# Design review: a minibinder against peroxiredoxin

The target is peroxiredoxin from Acidilobales.

Target sequence: MAGKVSIFLISPTYEKLLSAAVIAQGAVAEGMEVFIFLSFAQVAFRRGEVERFSKLGKDYEEYRDAAMKYLSQRNVSWHSMLRDAKREGKVRVVACSLVADMLGLKKEDFDPGLVDDIAGVATFLSEAASSDVILYI

Starting binder: GLIIIPVNSRSPRAFRLVRMILRYFRDLGHNEEQIREAEEMLEAAEQRARRNADDDDDDDGRRRFIIIIIN

The predicted pose of the binder on its target:
């Protein structure tokens, strides 16, 4: 039976998005399934925002230009790594319906190559109950 | 901060994944003491999982997992 990782992704900052993508790739490399539930992080998954999102957390904002330059030079991004994980393994990304309603977002507002569905938190709880690893990021 | 709660996991691939996660966060500059403490807790949980792997109680239907909180 394949293992499962559930990620509750809260923070819409680049370092958190990158961390989730790195972890998803690691899970896929272990043959595990990945379920990612987007709380407020869903703002970074909107059409037209995915490739331009570069905001770092408060403590790291002064390093933004250097970090983005380094990643660009290596042709690496949070979204490219996550797309690779979805291509290479079983990775589902679901946006929280409550947060989407709060922000006025509908499924068509999200990048269809990254976001698979919109659902309530009960879906995350069900996925987490059958997971080997549960992360809150 | 980094918090790891190892709840009786038995999955070797899950333990390997969490070690990769800890290495990743050490490389990002997370507090070395927190990482070392997390590694020790994970190692103890893995040793418990190995001892229990020879028992026939792995079919009780209760889910066993590792919870990681990153804030």
């Amino acid at each position: 039976m394949a293992g499962k990782v559930s990620i509750f992704l809260i923070s819409p900052t680049y370092e958190k998005l990158l961390s989730a993508a790195v972890i998803a790739q690691g899970a896929v490399a272990e043959g595990m399934e990945v379920f990612i539930f987007l709380s407020f992080a869903q703002v970074a998954f909107r059409r037209g925002e995915v490739e331009r999102f570069s905001k770092l957390g408060k403590d790291y904002e002064e390093y933004r230009d250097a970090a983005m330059k380094y990643l660009s030079q290596r042709n690496v991004s949070w979204h490219s790594m996550l797309r690779d994980a979805k291509r290479e393994g079983k990775v589902r990304v679901v946006a929280c319906s409550l947060v989407a309603d709060m922000l006025g977002l509908k499924k068509e507002d999200f990048d269809p190559g990254l976001v698979d569905d919109i659902a309530g938190v009960a879906t995350f709880l069900s996925e987490a109950a059958s997971s080997d690893v549960i992360l809150y990021i | 901060g980094l918090i790891i709660i190892p709840v009786n996991s038995r999955s070797p691939r899950a333990f390997r994944l969490v070690r990769m996660i800890l290495r990743y966060f050490r490389d990002l500059g997370h507090n070395e003491e927190q990482i070392r403490e997390a590694e020790e807790m994970l190692e103890a949980a893995e040793q418990r999982a190995r001892r229990n792997a020879d028992d026939d109680d792995d079919d009780d239907g209760r889910r066993r997992f590792i919870i990681i909180i990153i804030n």

All structures and effects on binding here are computed, not measured, and reflect a prediction model's judgment of the interface.

## Step 1: R10N, I21T, E39Q, I67V

Together, R10N, I21T, E39Q and I67V are predicted to weaken binding, so the starting design remains the current lead. In the binder's first helix, Ile21 lies against target Ile23 and Leu135, whereas threonine reaches only Ile23. In its second strand, Val67 keeps target Tyr136 but loses Ile134. Positions 10 and 39 make no lasting contact, which points to lost hydrophobic packing as the cause.

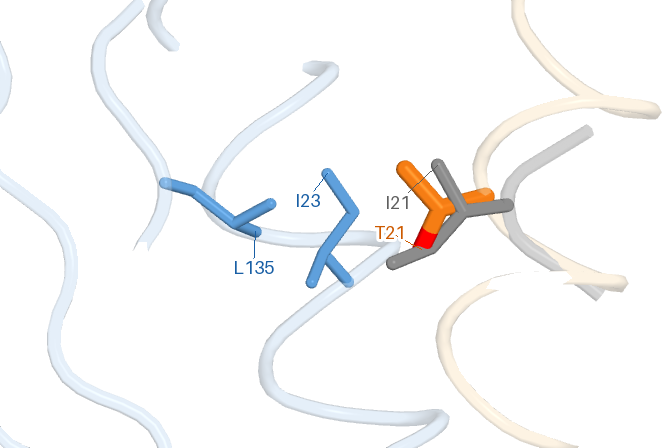
I21T beside target Ile23 and Leu135, with the old side chain gray, the new one orange and target residues blue. Throughout, dashed lines are the polar contacts of just the one model drawn; the text goes by what most predictions agree on, which may be fewer bonds.

## Step 2: Y24A

Y24A makes the design far less likely to bind, by the model, and is dropped. Tyr24, in the binder's first helix, hydrogen-bonds to target Ser19 and rests against Ser19 and Val22. With alanine there, the model cannot place the binder reliably. A methyl group probably covers too little of this target helix.

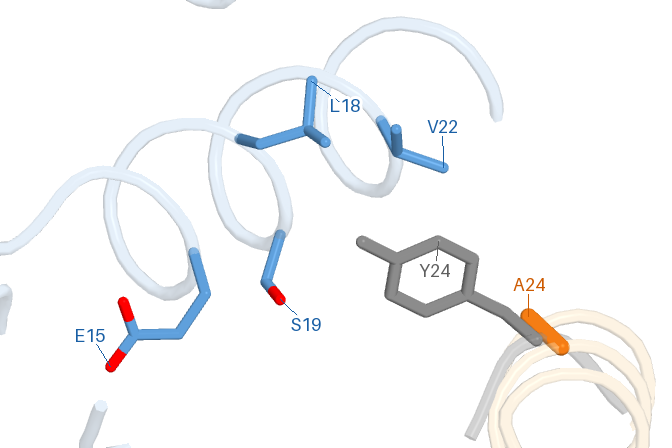
Y24A beside target Glu15, Leu18, Ser19 and Val22.

## Step 3: P6Q

P6Q is predicted to strengthen binding and joins the current lead. Pro6, in the binder's first strand, has no stable contact, while Gln6 lies against target Ile134 and pairs with its backbone. Binder Gly1, Ile3 and Asn8 also gain contacts with target Asp59, Ile137 and Ser131, respectively.

The first strand now runs along the target edge that the starting design meets with its second strand. Proline lacks a backbone NH and fits poorly in sheets, so its removal may matter more than the choice of glutamine.

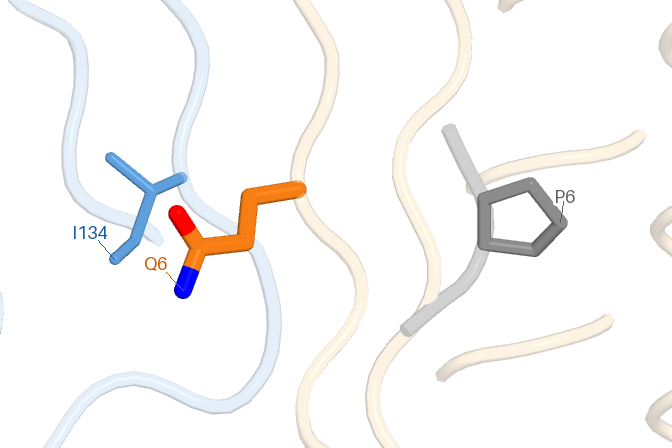
P6Q beside target Ile134, with the old binder laid onto the new pose.

## Step 4: I3V, I4V, L17K, F25S

Predicted binding weakens sharply with I3V, I4V, L17K and F25S, and none is kept. No dependable binding arrangement emerges. Binder Leu17 normally sits against target Gly26, Ala27 and Met32, a nonpolar patch that should suit a charged lysine poorly. The set also trims the pairing strand and removes the binder's Phe25 ring, so the blame may be shared.

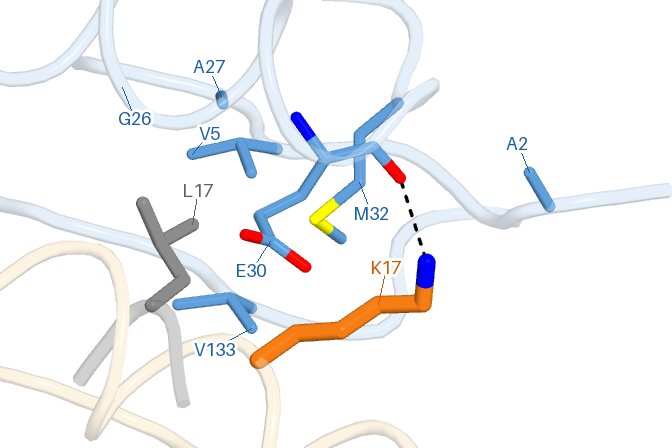
L17K among target Val5, Gly26, Ala27, Met32 and Val133.

## Step 5: I3M, R16E, Y24D, F25Y

The model finds binding much less likely with I3M, R16E, Y24D and F25Y, and the current lead stands. Binder Arg16 forms a salt bridge with target Glu30, which glutamate replaces with a like charge. Binder Asp24 loses the hydrogen bonding to target Ser19 and only grazes Val22. Both losses are plausible causes, while the binder's Met3 and Tyr25 make only faint contact.

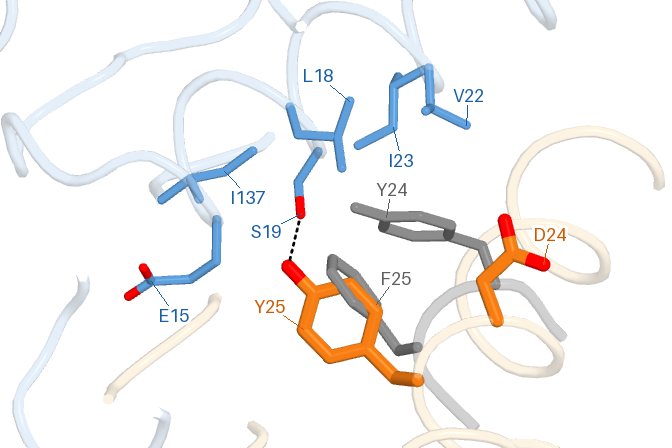
Y24D and F25Y near target Ser19, Val22, Ile23 and Ile137.

## Step 6: I3K, R13I, F25I, L28T

I3K, R13I, F25I and L28T are predicted to weaken binding greatly and are discarded. Binder Arg13 reaches target Met1, Ala2, Glu30 and Met32, but isoleucine keeps only Met32. The other edited positions fall out of contact. The binder shifts, with Ile4 losing its pairing to target Tyr136 and second-strand Ile66 pairing with target Asp132. Several small losses may together unseat the first strand.

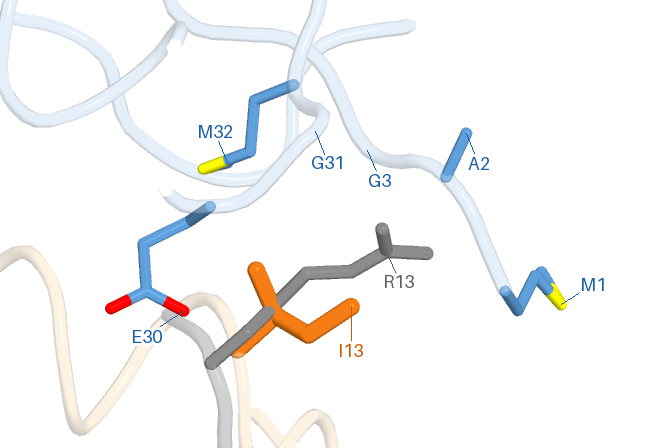
R13I beside target Met1, Ala2, Glu30 and Met32.

## Step 7: I3W, I4V, A14I, L17M

With I3W, I4V, A14I and L17M, the design is less likely to bind, by the model, and is set aside. Binder Trp3 adds target Glu15, Lys16 and Ser19, and binder Ile14 fits against target Met32, Asp132 and Val133. Binder Met17 trades target Gly26 for Val5. However, binder Ser9 loses its backbone pairing with target Asp132, so the added bulk may disturb the strand's fit.

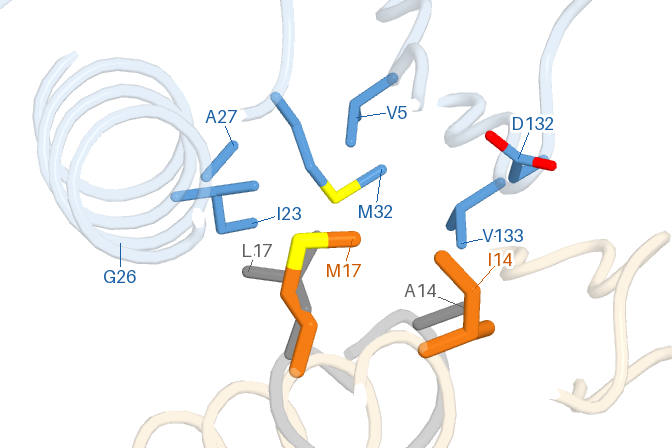
L17M and A14I near target Val5, Ala27, Met32, Asp132 and Val133.

## Step 8: N52D

N52D leaves predicted binding essentially unchanged and is not carried forward. This position in the binder's second helix has no persistent target contact with either side chain. Binder Asn71 loses its contact with target Tyr60, apparently at little cost.

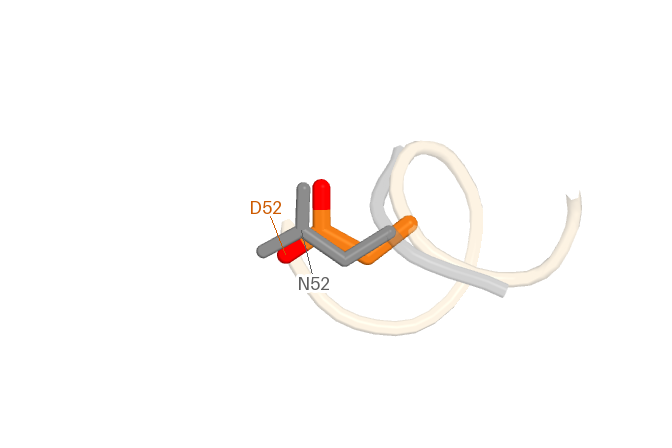
N52D, with no target residue close enough to draw.

## Step 9: S9N

Binding is about as likely with S9N, by the model, so the binder keeps Ser9. That first-strand serine pairs with the backbone of target Asp132, and asparagine does not. Binder Asn8 and Ser11 pick up contacts with the same aspartate, which may compensate.

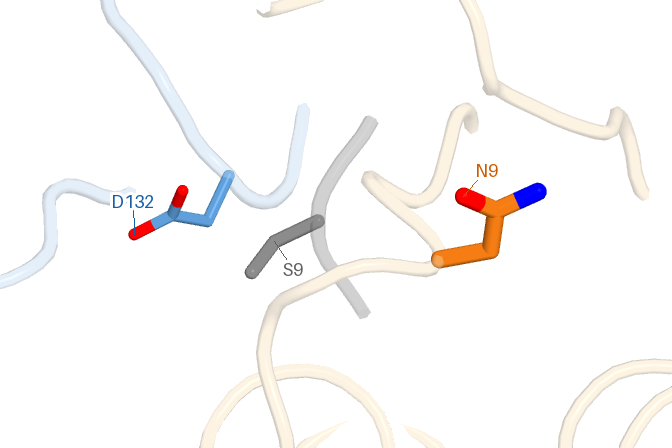
S9N beside target Asp132.

## Step 10: R16L, F25L, G29M, N71H

R16L, F25L, G29M and N71H bring a large predicted weakening and are rejected. Binder Leu16 still touches target Glu30 but cannot form the salt bridge, and Leu25 loses the ring's light contact. Binder Tyr24 also loses its bond to the backbone of target Ser19. At target Tyr60, binder His71 gains a hydrogen bond as His30 loses one. The missing charge pair and a less well seated first helix are reasonable suspects.

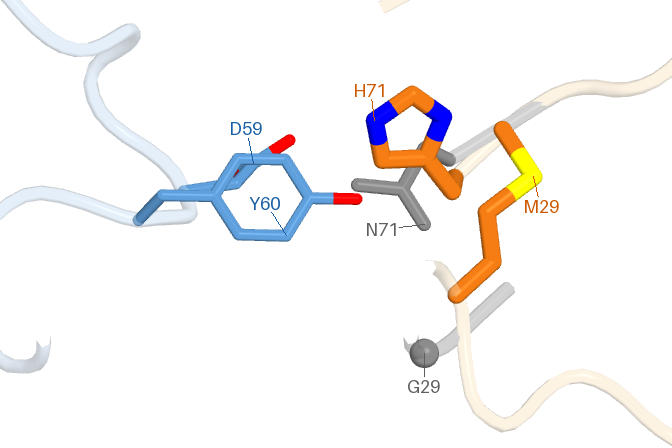
N71H and G29M near target Asp59 and Tyr60.

## Step 11: Y24F

Y24F has no clear effect on predicted binding, and tyrosine stays. Binder Phe24 gives up hydrogen bonding to target Ser19 but covers Leu18, Ser19 and Val22. Set beside the alanine result, this suggests that the ring matters much more than the hydroxyl.

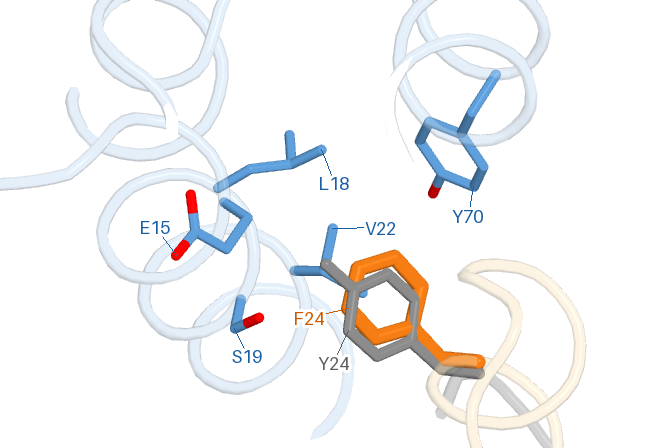
Y24F beside target Leu18, Ser19 and Val22.

## Step 12: Q6R, S9V, L17F, E39Q

The combination of Q6R, S9V, L17F and E39Q is predicted to bind about as well as the current lead and is not adopted. Binder Arg6 preserves backbone pairing with target Ile134. Binder Phe17 extends its nonpolar contacts to target Val5, Ile23 and Val133, while binder Val9 lets go of target Asp132. Gains and losses may cancel, but position 17 appears to have room for a ring.

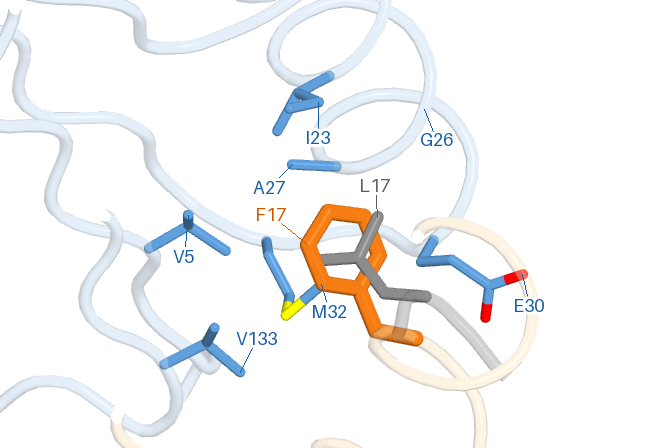
L17F among target Val5, Ile23, Ala27, Met32 and Val133.

## Step 13: H30V

Predicted binding holds steady with H30V, leaving the current lead in place. In the loop after the binder's first helix, valine still touches target Tyr60 but lacks histidine's hydrogen bond to it. That bond therefore seems dispensable.

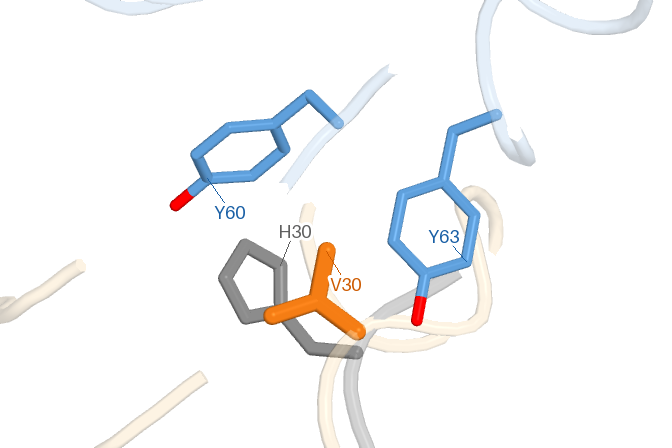
H30V near target Tyr60 and Tyr63.

## Step 14: I4S, R13F, V18E, Y24R

I4S, R13F, V18E and Y24R make binding far less likely, by the model, and all are dropped. The binder no longer has a trustworthy placement. Charges replace binder Val18, which lies against target Val133, and Tyr24, which covers target Val22. The set also removes the binder's Ile4 and Arg13 side chains from target Tyr136 and Glu30, respectively, so no single cause stands out.

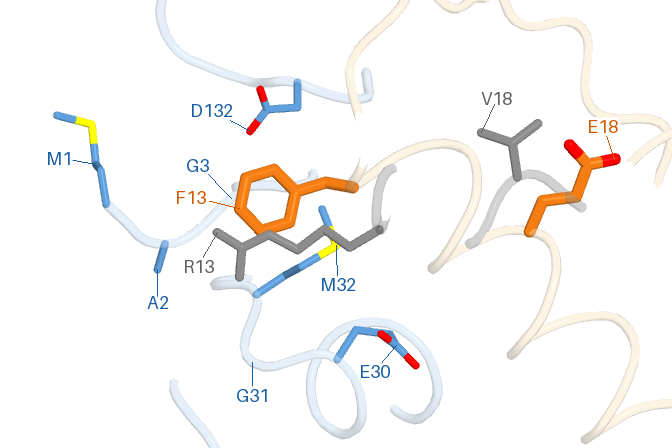
R13F and V18E near target Met1, Glu30, Met32 and Asp132.

## Step 15: S11N, M20F, H30V, N31D

S11N, M20F, H30V and N31D are predicted to strengthen binding, and all enter the current lead. Binder Met20 only brushes the target helix, whereas Phe20 settles against its Val22 and Gly26. Glycine leaves an open surface that a flat ring can cover. In the binder's loops, Asn11 gains a hydrogen bond to the backbone of target Met1, while Val30 and Asp31 make no lasting contact. M20F and S11N are the likeliest contributors, though neither is tested alone.

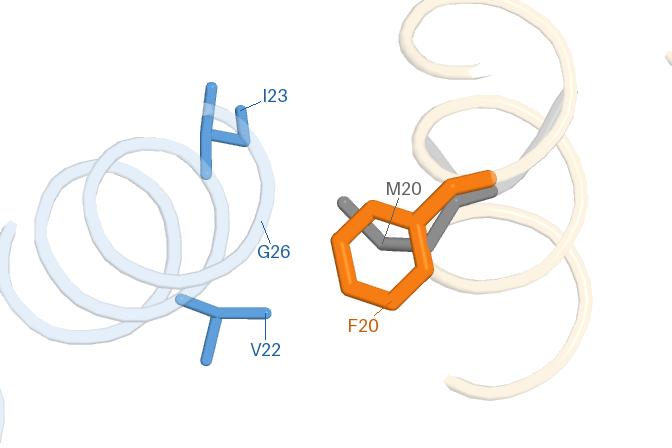
M20F beside target Val22, Ile23 and Gly26.

## Step 16: V7S, N8H, R13V, Y24L

The model predicts weaker binding for V7S, N8H, R13V and Y24L, so none is retained. Binder His8 bonds to target Ser131 in place of pairing with Asp132, although binder Ser7 now bonds to that aspartate's backbone. Binder Val13 loses arginine's hydrogen bond to target Glu30, and Leu24 keeps nonpolar contact without bonding to target Ser19. The altered polar contacts, the missing ring or both could be responsible.

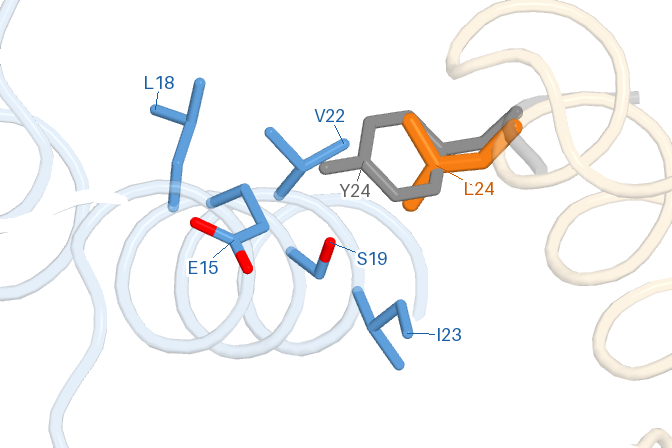
Y24L beside target Ser19, Val22 and Ile23.

## Step 17: Q47R

Q47R is predicted to be neutral for binding and is left out. Neither side chain engages the target from this position in the binder's second helix, consistent with the result for N52D.

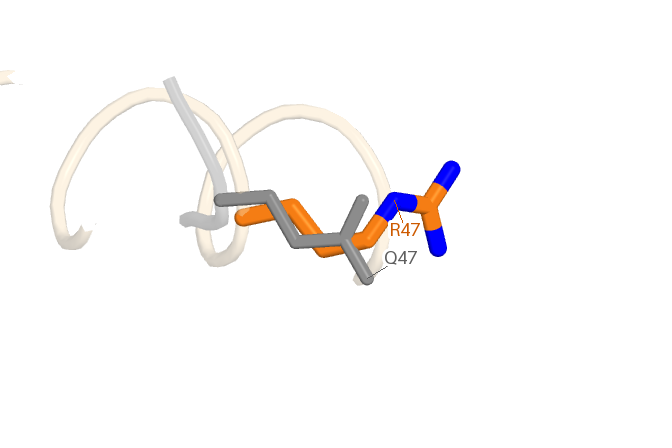
Q47R, with no target residue near enough to show.

## Step 18: I5V, N11K, A14L, F25H

With I5V, N11K, A14L and F25H, predicted binding weakens steeply, and the current lead is unchanged. Binder Val5 still meets target Leu135, but Lys11 loses the bond to target Met1. Binder Leu14 adds target Met32 while nearby Val18 loses target Val133, possibly through crowding. Binder His25 gains a hydrogen bond to target Ser19. These modest changes do not fully explain so large a drop.

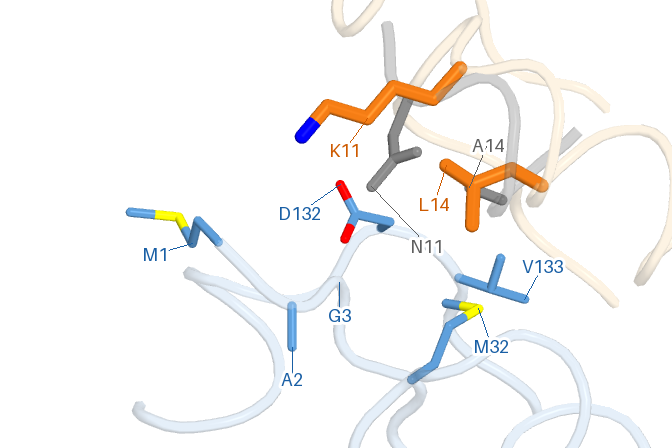
A14L and N11K near target Met1, Met32, Asp132 and Val133.

## The resulting design

The best design overall comes from step 15 and carries P6Q, S11N, M20F, H30V and N31D. By the model, it is far more likely to bind than the starting design, and its interface is predicted with confidence.

Final binder: GLIIIQVNSRNPRAFRLVRFILRYFRDLGVDEEQIREAEEMLEAAEQRARRNADDDDDDDGRRRFIIIIIN

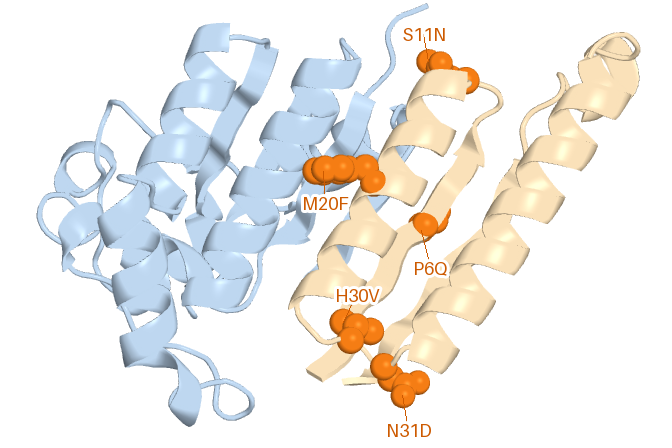
The final complex, with the target pale blue, the binder pale orange and side chains that differ from the start as orange spheres.

## What this target wants from a binder

The predictions favor a proline-free binder strand whose positions 4, 6 and 8 pair with the backbone of target Tyr136, Ile134 and Asp132, with binder Ile5 against target Leu135. Glutamine and arginine both support the pairing at position 6.

They also favor a hydrophobic helix face. Binder position 17 suits leucine or phenylalanine against target Ala27 and Met32, while binder Val18 and Ile21 cover target Val133, Ile23 and Leu135. Rings at binder positions 20 and 24 cover the target helix from Ser19 to Gly26, with the firmest evidence at 24. At the rim, the favored pattern puts binder Arg13 and Arg16 beside target Glu30, and binder Asn11 beside target Met1.

The predictions argue against alanine at binder position 24. On the weaker evidence of combined edits, they also disfavor charges in the hydrophobic face, loss of either arginine and bulk at position 14. Binder Phe25 is worth keeping despite its light contact, since every set that replaces it is predicted to weaken binding greatly, although none isolates its role.